Changes to a minibinder against Neuromedin U

The target is Neuromedin U from Flavobacteriaceae.

Target sequence: MKKNSLLFLLLGLWCSTESFSQVKEEEKSSGAALATNPLAYVTKLQFQPNFTFLDNGGKQFAIFNRIIRPSKSLGLPFIKSKNPDKFYTIYRLEAPIISKTVTDQASNFNATGTDDFILLDAIALKRNWGIAGVGGGVLIPLGSPNTLSFGKWCAGPTGVVIYNKVPKLQLVMLVQQFFSFAGNSDRPDQNFMYFQPQVTKLFPNGYFIQTFPIMKFDWENDKFTIPVNLMFGKAFAKDRSMFLGPQYVVNGPAGIKDSWAIMFNINTMFQ

Starting binder sequence: GEVKLKNVKDDPRVEALEKSYLKNNKDFKKSKDGKIYYKGKPVFTAKQFKLVLQLLVSGKIYDSDDFLRFLDKKAKKQ

Structure prediction before any mutation:
Amino acid sequence: MKKNSLLFLLLGLWCSTESFSQVKEEEKSSGAALATNPLAYVTKLQFQPNFTFLDNGGKQFAIFNRIIRPSKSLGLPFIKSKNPDKFYTIYRLEAPIISKTVTDQASNFNATGTDDFILLDAIALKRNWGIAGVGGGVLIPLGSPNTLSFGKWCAGPTGVVIYNKVPKLQLVMLVQQFFSFAGNSDRPDQNFMYFQPQVTKLFPNGYFIQTFPIMKFDWENDKFTIPVNLMFGKAFAKDRSMFLGPQYVVNGPAGIKDSWAIMFNINTMFQ
Amino acid sequence: GEVKLKNVKDDPRVEALEKSYLKNNKDFKKSKDGKIYYKGKPVFTAKQFKLVLQLLVSGKIYDSDDFLRFLDKKAKKQ
Repeated sequence: MKKNSLLFLLLGLWCSTESFSQVKEEEKSSGAALATNPLAYVTKLQFQPNFTFLDNGGKQFAIFNRIIRPSKSLGLPFIKSKNPDKFYTIYRLEAPIISKTVTDQASNFNATGTDDFILLDAIALKRNWGIAGVGGGVLIPLGSPNTLSFGKWCAGPTGVVIYNKVPKLQLVMLVQQFFSFAGNSDRPDQNFMYFQPQVTKLFPNGYFIQTFPIMKFDWENDKFTIPVNLMFGKAFAKDRSMFLGPQYVVNGPAGIKDSWAIMFNINTMFQ
Repeated sequence: GEVKLKNVKDDPRVEALEKSYLKNNKDFKKSKDGKIYYKGKPVFTAKQFKLVLQLLVSGKIYDSDDFLRFLDKKAKKQ
């Protein structure tokens, strides 16, 4: 074996032996359970590119960037939990990057930039059957250019319930209401609710199958967006997972109804 | 690559919507002072009207019914 070939082989072996030979089944299963639990006490960094094909011929590429952080606080960071094993807080910041194209015979609309940011703050209460969470969210009109933003500050309550008493099964229900309260008076008021049921089945070796349709009930305009989706996922370690899968919008406003998406997620967790 | 938004005045779809609303909807009038009136109330400058029409093109306002509902509310505030 030539000198240079031996060096590359040794580097490859070093990377291989450290990367995978030490990851046990229990660590992969733990990773899958943590990754799929929105109130898990673990820091998460998520990158979720979504490729959407709108029924009107438009296309959207979005990367949903998320930082999720637990805290031994109760809501506000200066209020400490007296029993952090049972009562803690989850902070979640979502900062989307959006590229959207709408094409017809008369014109092309193209925009690339950010969508509005969402910050959630939920107090979690651990129970023997799962986790209950209550809190609030703020929608921050940081979307740019102006066509990608509501131009409104919104806020509202958050509710989360997680049931995980059945082995290898995790059920979630998340509700987030938003009301506009400030911003550009030349933009429409916002009054809408996100509703996200989630079902996750965990399999050996860190595999999981998940559905989490995020429904939007726009009370201001009496319009409802209802997707269906199915994700195939794998945790590779206690701290790393991915999923991939399709979404289809079965009901929604014109142009959104009958749209398709391919969703991909990379999740890194920190103790 | 990245694609920049066109100028509001230069977007053909926005201009088509503007012409359609001003010519085909009796509730819209453009006054000599450059303001857009809806049901007799001043709701936008010409620039503001084109900007809001971009929201309809981009899908931040879903359709014409939602747009007109927003205008009804804005006119009441005038």

All structures and binding effects here are computed estimates, and only experiments could confirm them.

The first variant, Q48M/L68Q, has weaker predicted binding than the starting design. Gln48, in the binder's second helix, hydrogen-bonds to target Asp186, which methionine cannot do in the same way. Leu68 in the third helix has no stable target contact. The variant cannot be placed reliably on the target, so neither change can be singled out, and the start remains the working design.

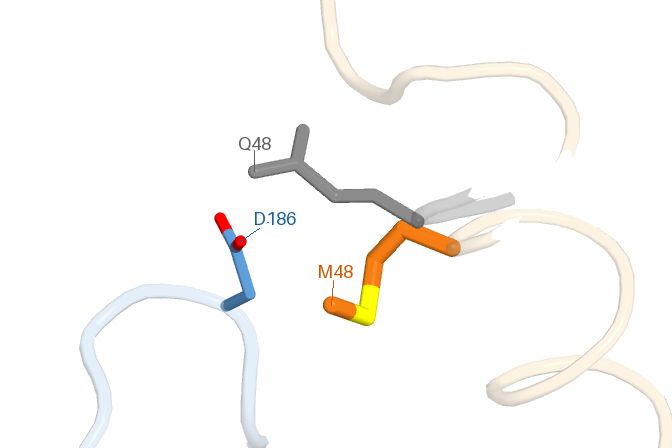
Q48M beside target Asp186, with the old side chain in gray, the new one in orange and target residues in blue. Each close-up shows one of several predicted models, with close polar atoms joined by dashes; the text goes by what most predictions agree on, which may be fewer bonds.

With K4N, predicted affinity is essentially unchanged. Neither lysine nor asparagine at this binder loop position makes lasting contact with the target, and Lys4 stays.

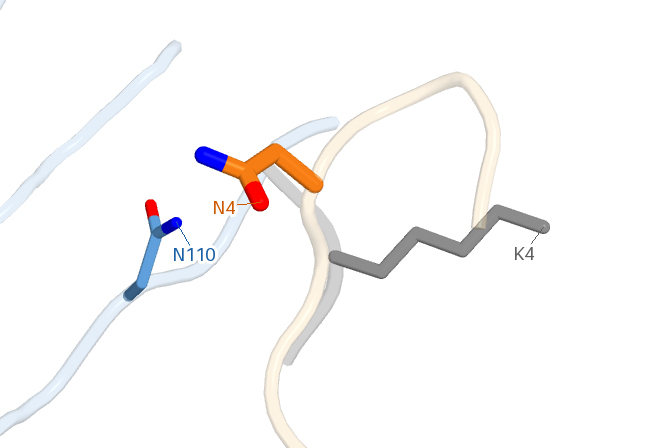
K4N near target Asn110, with the old binder overlaid on the new pose.

K4R/P12N/L55R makes predicted binding much weaker. Pro12 in the binder's first helix only grazes target Ala106 and Ser107, but Leu55 in the second rests against target Thr147 and Arg187. Arginine at 55 would bring positive charge next to Arg187, a plausible cause, though no dependable pose emerges to confirm it. The changes are dropped.

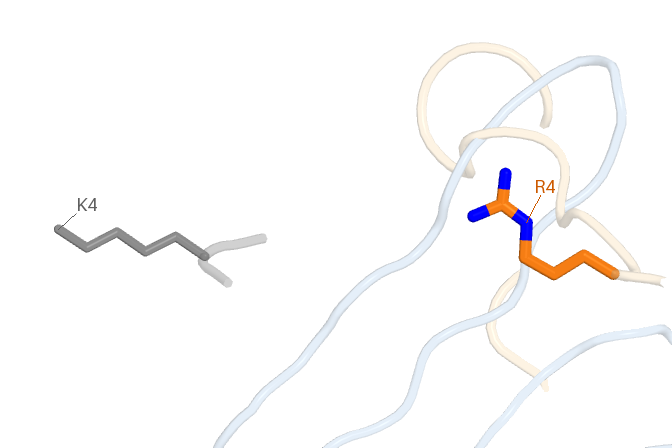
K4R overlaid on the earlier design's pose, with no target residue close enough to show.

For Q48Y/R69F, predicted affinity decreases. The aromatic rings replace binder Gln48, which hydrogen-bonds to target Asp186, and Arg69, which hydrogen-bonds to target Asn221 but lies near the like charge of Lys223. Losing those polar contacts may outweigh any relief from repulsion. The pose is uncertain, and the working design stands.

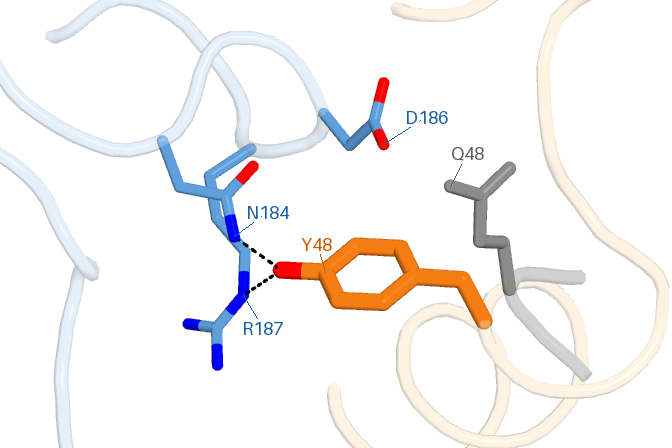
Q48Y with target Asn184, Asp186 and Arg187.

L5F/L51R/I61V brings a large decrease in predicted affinity. In the binder's loops, Leu5 leans on target Pro145 and Ile61 on target Pro188, and the changes enlarge the former and shorten the latter. Leu51 in the second helix has no consistent contact. Without a trustworthy pose the contacts cannot explain the loss, and nothing is kept.

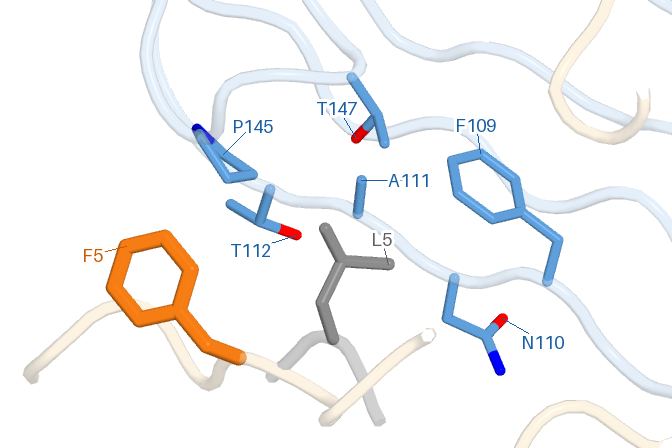
L5F overlaid on the earlier design's pose, near target Phe109, Asn110, Pro145 and Thr147.

With R13Q/F44M/V57F, predicted binding is stronger. In the first helix, binder Arg13 gives up a salt bridge to target Asp104 and contact with Ser107, while Gln13 lies against target Asn108 and Phe109 and hydrogen-bonds to the backbone of Asn110. In the second helix, Phe57 keeps valine's contact with target Phe109 and also reaches Val102, so the larger ring probably covers this hydrophobic patch better. Met44, on a binder strand, loses phenylalanine's contact with target Asp186.

The pose also shifts. Binder Tyr62 gains contact with target Asp218, and binder Phe67 takes over from Ile61 on target Pro188. Hydrogen bonds from binder Gln48 to target Asp186 and from the backbone of binder Ser58 to target Lys100 disappear. The gain belongs to the changes together, and this becomes the working design.

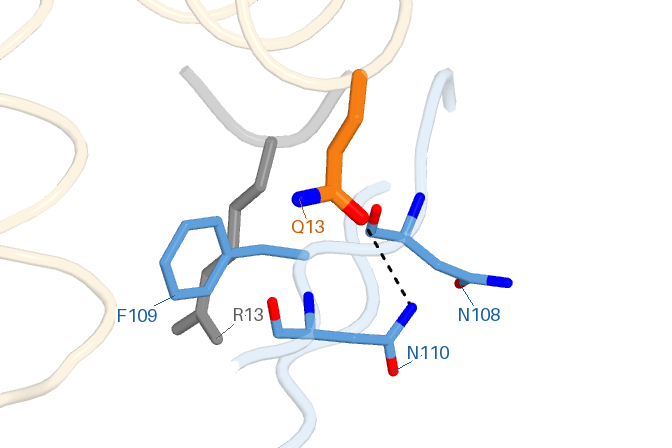
R13Q with target Asn108, Phe109 and Asn110, the old binder overlaid on the new pose.

Predicted binding is much weaker for S58A/Y62V. Binder Ser58 touches target Phe109 and hydrogen-bonds to the backbone of Thr147. Tyr62, in a binder loop, hydrogen-bonds to target Lys216 and Asp218 and spreads across Lys223, Pro253 and Ile256. Both hydroxyls and the ring are removed, which likely costs polar anchoring and packing, although the variant has no reliable pose. Serine and tyrosine stay.

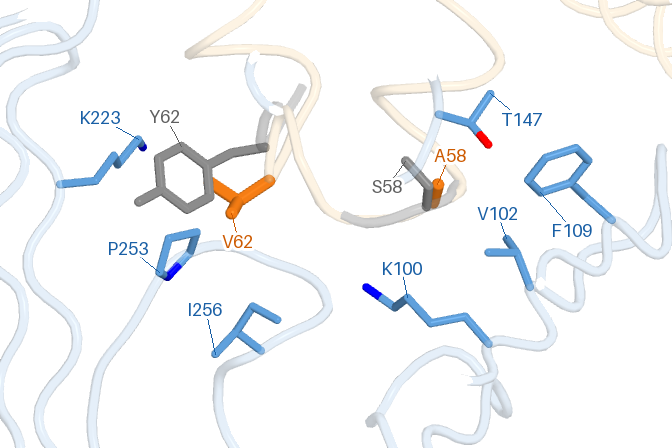
S58A/Y62V with target Phe109, Thr147, Lys223, Pro253 and Ile256.

A16I/L51M/D66E sharply decreases predicted affinity. Binder Ala16 brushes target Ser107, and binder Leu51 now brushes target Thr147 and Arg187. Asp66 in the third helix contacts target Asn221 and forms a salt bridge with Lys223. Glutamate preserves that charge, so added length or altered shape at any of these sites may be responsible. The placement is too uncertain to tell, and the variant is set aside.

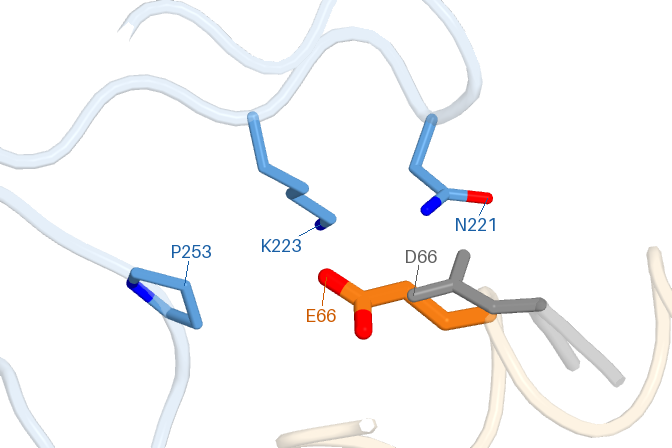
D66E with target Asn221, Lys223 and Pro253.

L51N alone makes predicted binding much weaker. Where leucine only grazes the target, binder Asn51 packs against target Arg187 and hydrogen-bonds to it. The pose moves, adding contacts from binder Val8, Gln48 and Leu55 to target Asn146, Asp186 and Pro188, respectively. However, binder Leu55 leaves target Thr147, Phe57 leaves target Val102, and Lys60 loses its hydrogen bond to the backbone of target Leu148. Leucine may support a better overall fit than the new hydrogen bonds can offer, and it is retained.

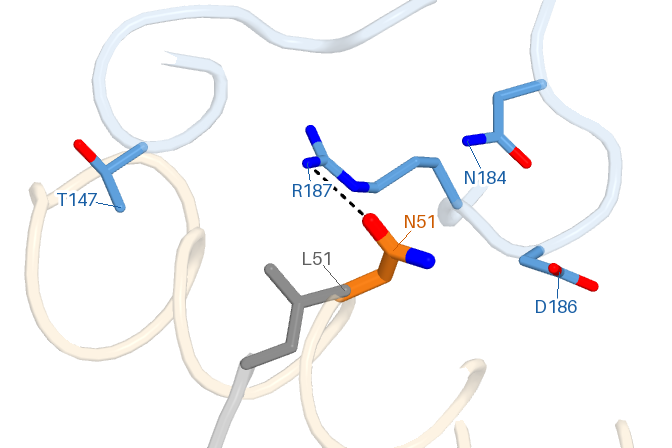
L51N with target Thr147, Asn184, Asp186 and Arg187.

Under Q13L/F57V, predicted affinity decreases. Binder Leu13 contacts only target Ser107, giving up glutamine's packing and its hydrogen bond to the Asn110 backbone. Binder Val57 still touches target Phe109 but no longer reaches Val102. The pose shifts and recovers some starting contacts, including binder Ile61 on target Pro188 in place of Phe67. Met44 is still present, which suggests that Gln13, Phe57 or both contribute to the earlier gain. Both stay.

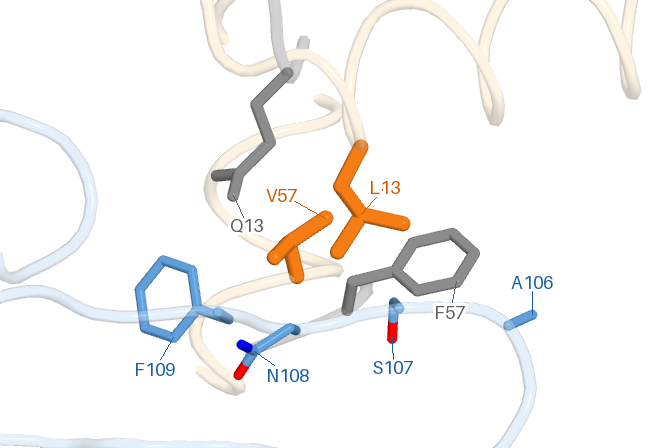
Q13L/F57V with target Ala106, Ser107, Asn108 and Phe109, the old binder overlaid on the new pose.

V52G increases predicted affinity. Neither valine nor glycine at this position in the second helix holds a target contact, and binder Phe67 comes away from target Pro188. The contacts do not explain the gain, especially as glycine usually destabilizes helices. Gly52 joins the working design.

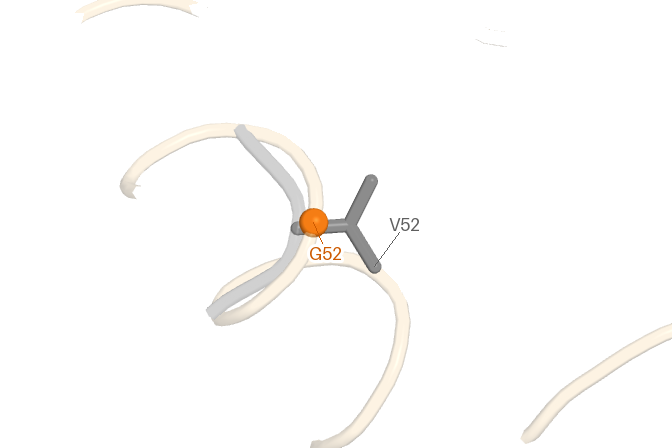
V52G, with no target residue near enough to show.

For V14A/S64L, predicted binding is stronger. These positions, in the first and third helices, make no stable target contact before or after, but binder Phe67 returns to target Pro188. Alanine and leucine favor helices more than the residues they replace, so the benefit may come through the binder's fold. Both changes are carried forward.

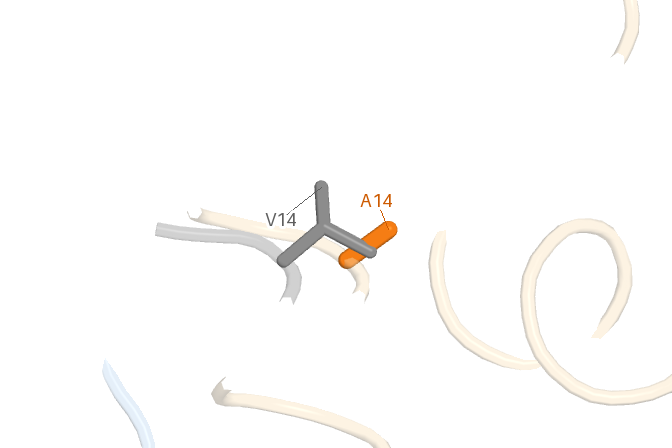
V14A, with no target residue within the view.

Q13V/F57A/K74L gives weaker predicted binding. Binder Val13 keeps contact with target Phe109 but loses the hydrogen bond to the Asn110 backbone. Binder Phe57 now spans target Val102, Asp104, Ser107 and Phe109, whereas alanine reaches only Phe109. In the third helix, leucine cannot reproduce Lys74's salt bridge to target Asp186 or its hydrogen bond to the Ser185 backbone. Binder Tyr62 gains a hydrogen bond to target Asp218, apparently too little compensation, and the working design stands.

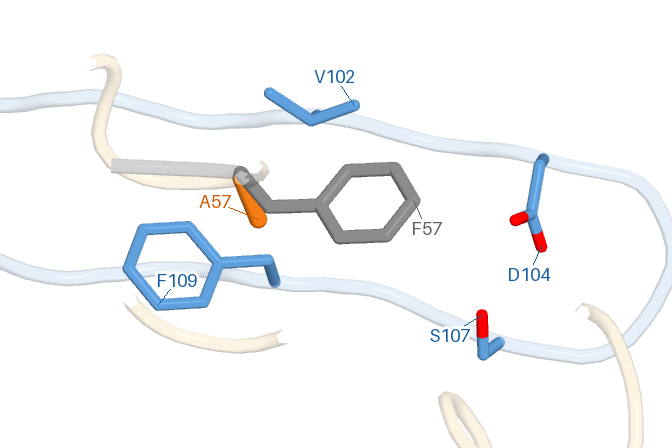
F57A with target Val102, Asp104, Ser107 and Phe109.

Predicted affinity decreases with Q13I/S20L. Binder Ile13 only skims target Phe109 and Asn110. Ser20, also in the first helix, hydrogen-bonds to target Ser107 and the Ala106 backbone, while leucine instead packs against target Asp104 and Phe109. Binder Ala16 and Leu17 also move onto target Phe109, but Ser58 leaves it and Phe57 leaves target Asp104. The extra nonpolar packing seems not to repay the lost hydrogen bonds, and the changes are dropped.

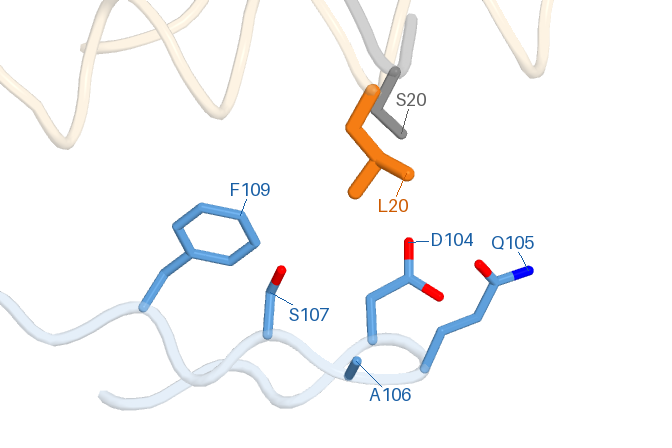
S20L with target Asp104, Gln105, Ala106, Ser107 and Phe109.

The best design overall carries R13Q/V14A/F44M/V52G/V57F/S64L. Its predicted binding is much stronger than that of the start, and its interface is modelled with confidence.

Final binder sequence: GEVKLKNVKDDPQAEALEKSYLKNNKDFKKSKDGKIYYKGKPVMTAKQFKLGLQLLFSGKIYDLDDFLRFLDKKAKKQ

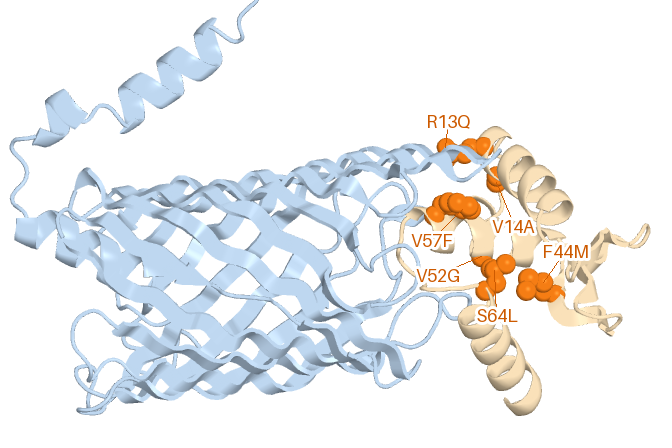
The final complex, with the target in pale blue, the binder in pale orange and side chains that differ from the start as orange spheres.

Around target Val102 and Phe109, the predictions favor a large aromatic at binder position 57, flanked by polar side chains that hydrogen-bond to the target's backbone: Gln13 to Asn110, Ser20 to Ala106 and Ser58 to Thr147. Every variant that makes one of these polar positions hydrophobic, or shrinks Phe57, has weaker predicted binding, though always alongside another change.

The predictions also favor keeping binder Leu51 and Leu55 against target Arg187, and the ring of binder Tyr62 against target Pro253 and Ile256. Binder Phe67 and Phe70 cover target Pro188. Complementary charges complete the modelled interface, with binder Lys60, Lys73 and Lys74 meeting target Asp115, Glu220 and Asp186, and binder Asp63 and Asp66 meeting target Lys223. Only the last of those lysines and Asp66 are tested, both in combination.

The clearest single change to avoid is asparagine at binder position 51, despite its added hydrogen bonds, and arginine at 51 or 55 is also suspect. Away from the interface, the predictions favor Gly52 and the Ala14/Leu64 pair, for reasons the contacts leave unresolved.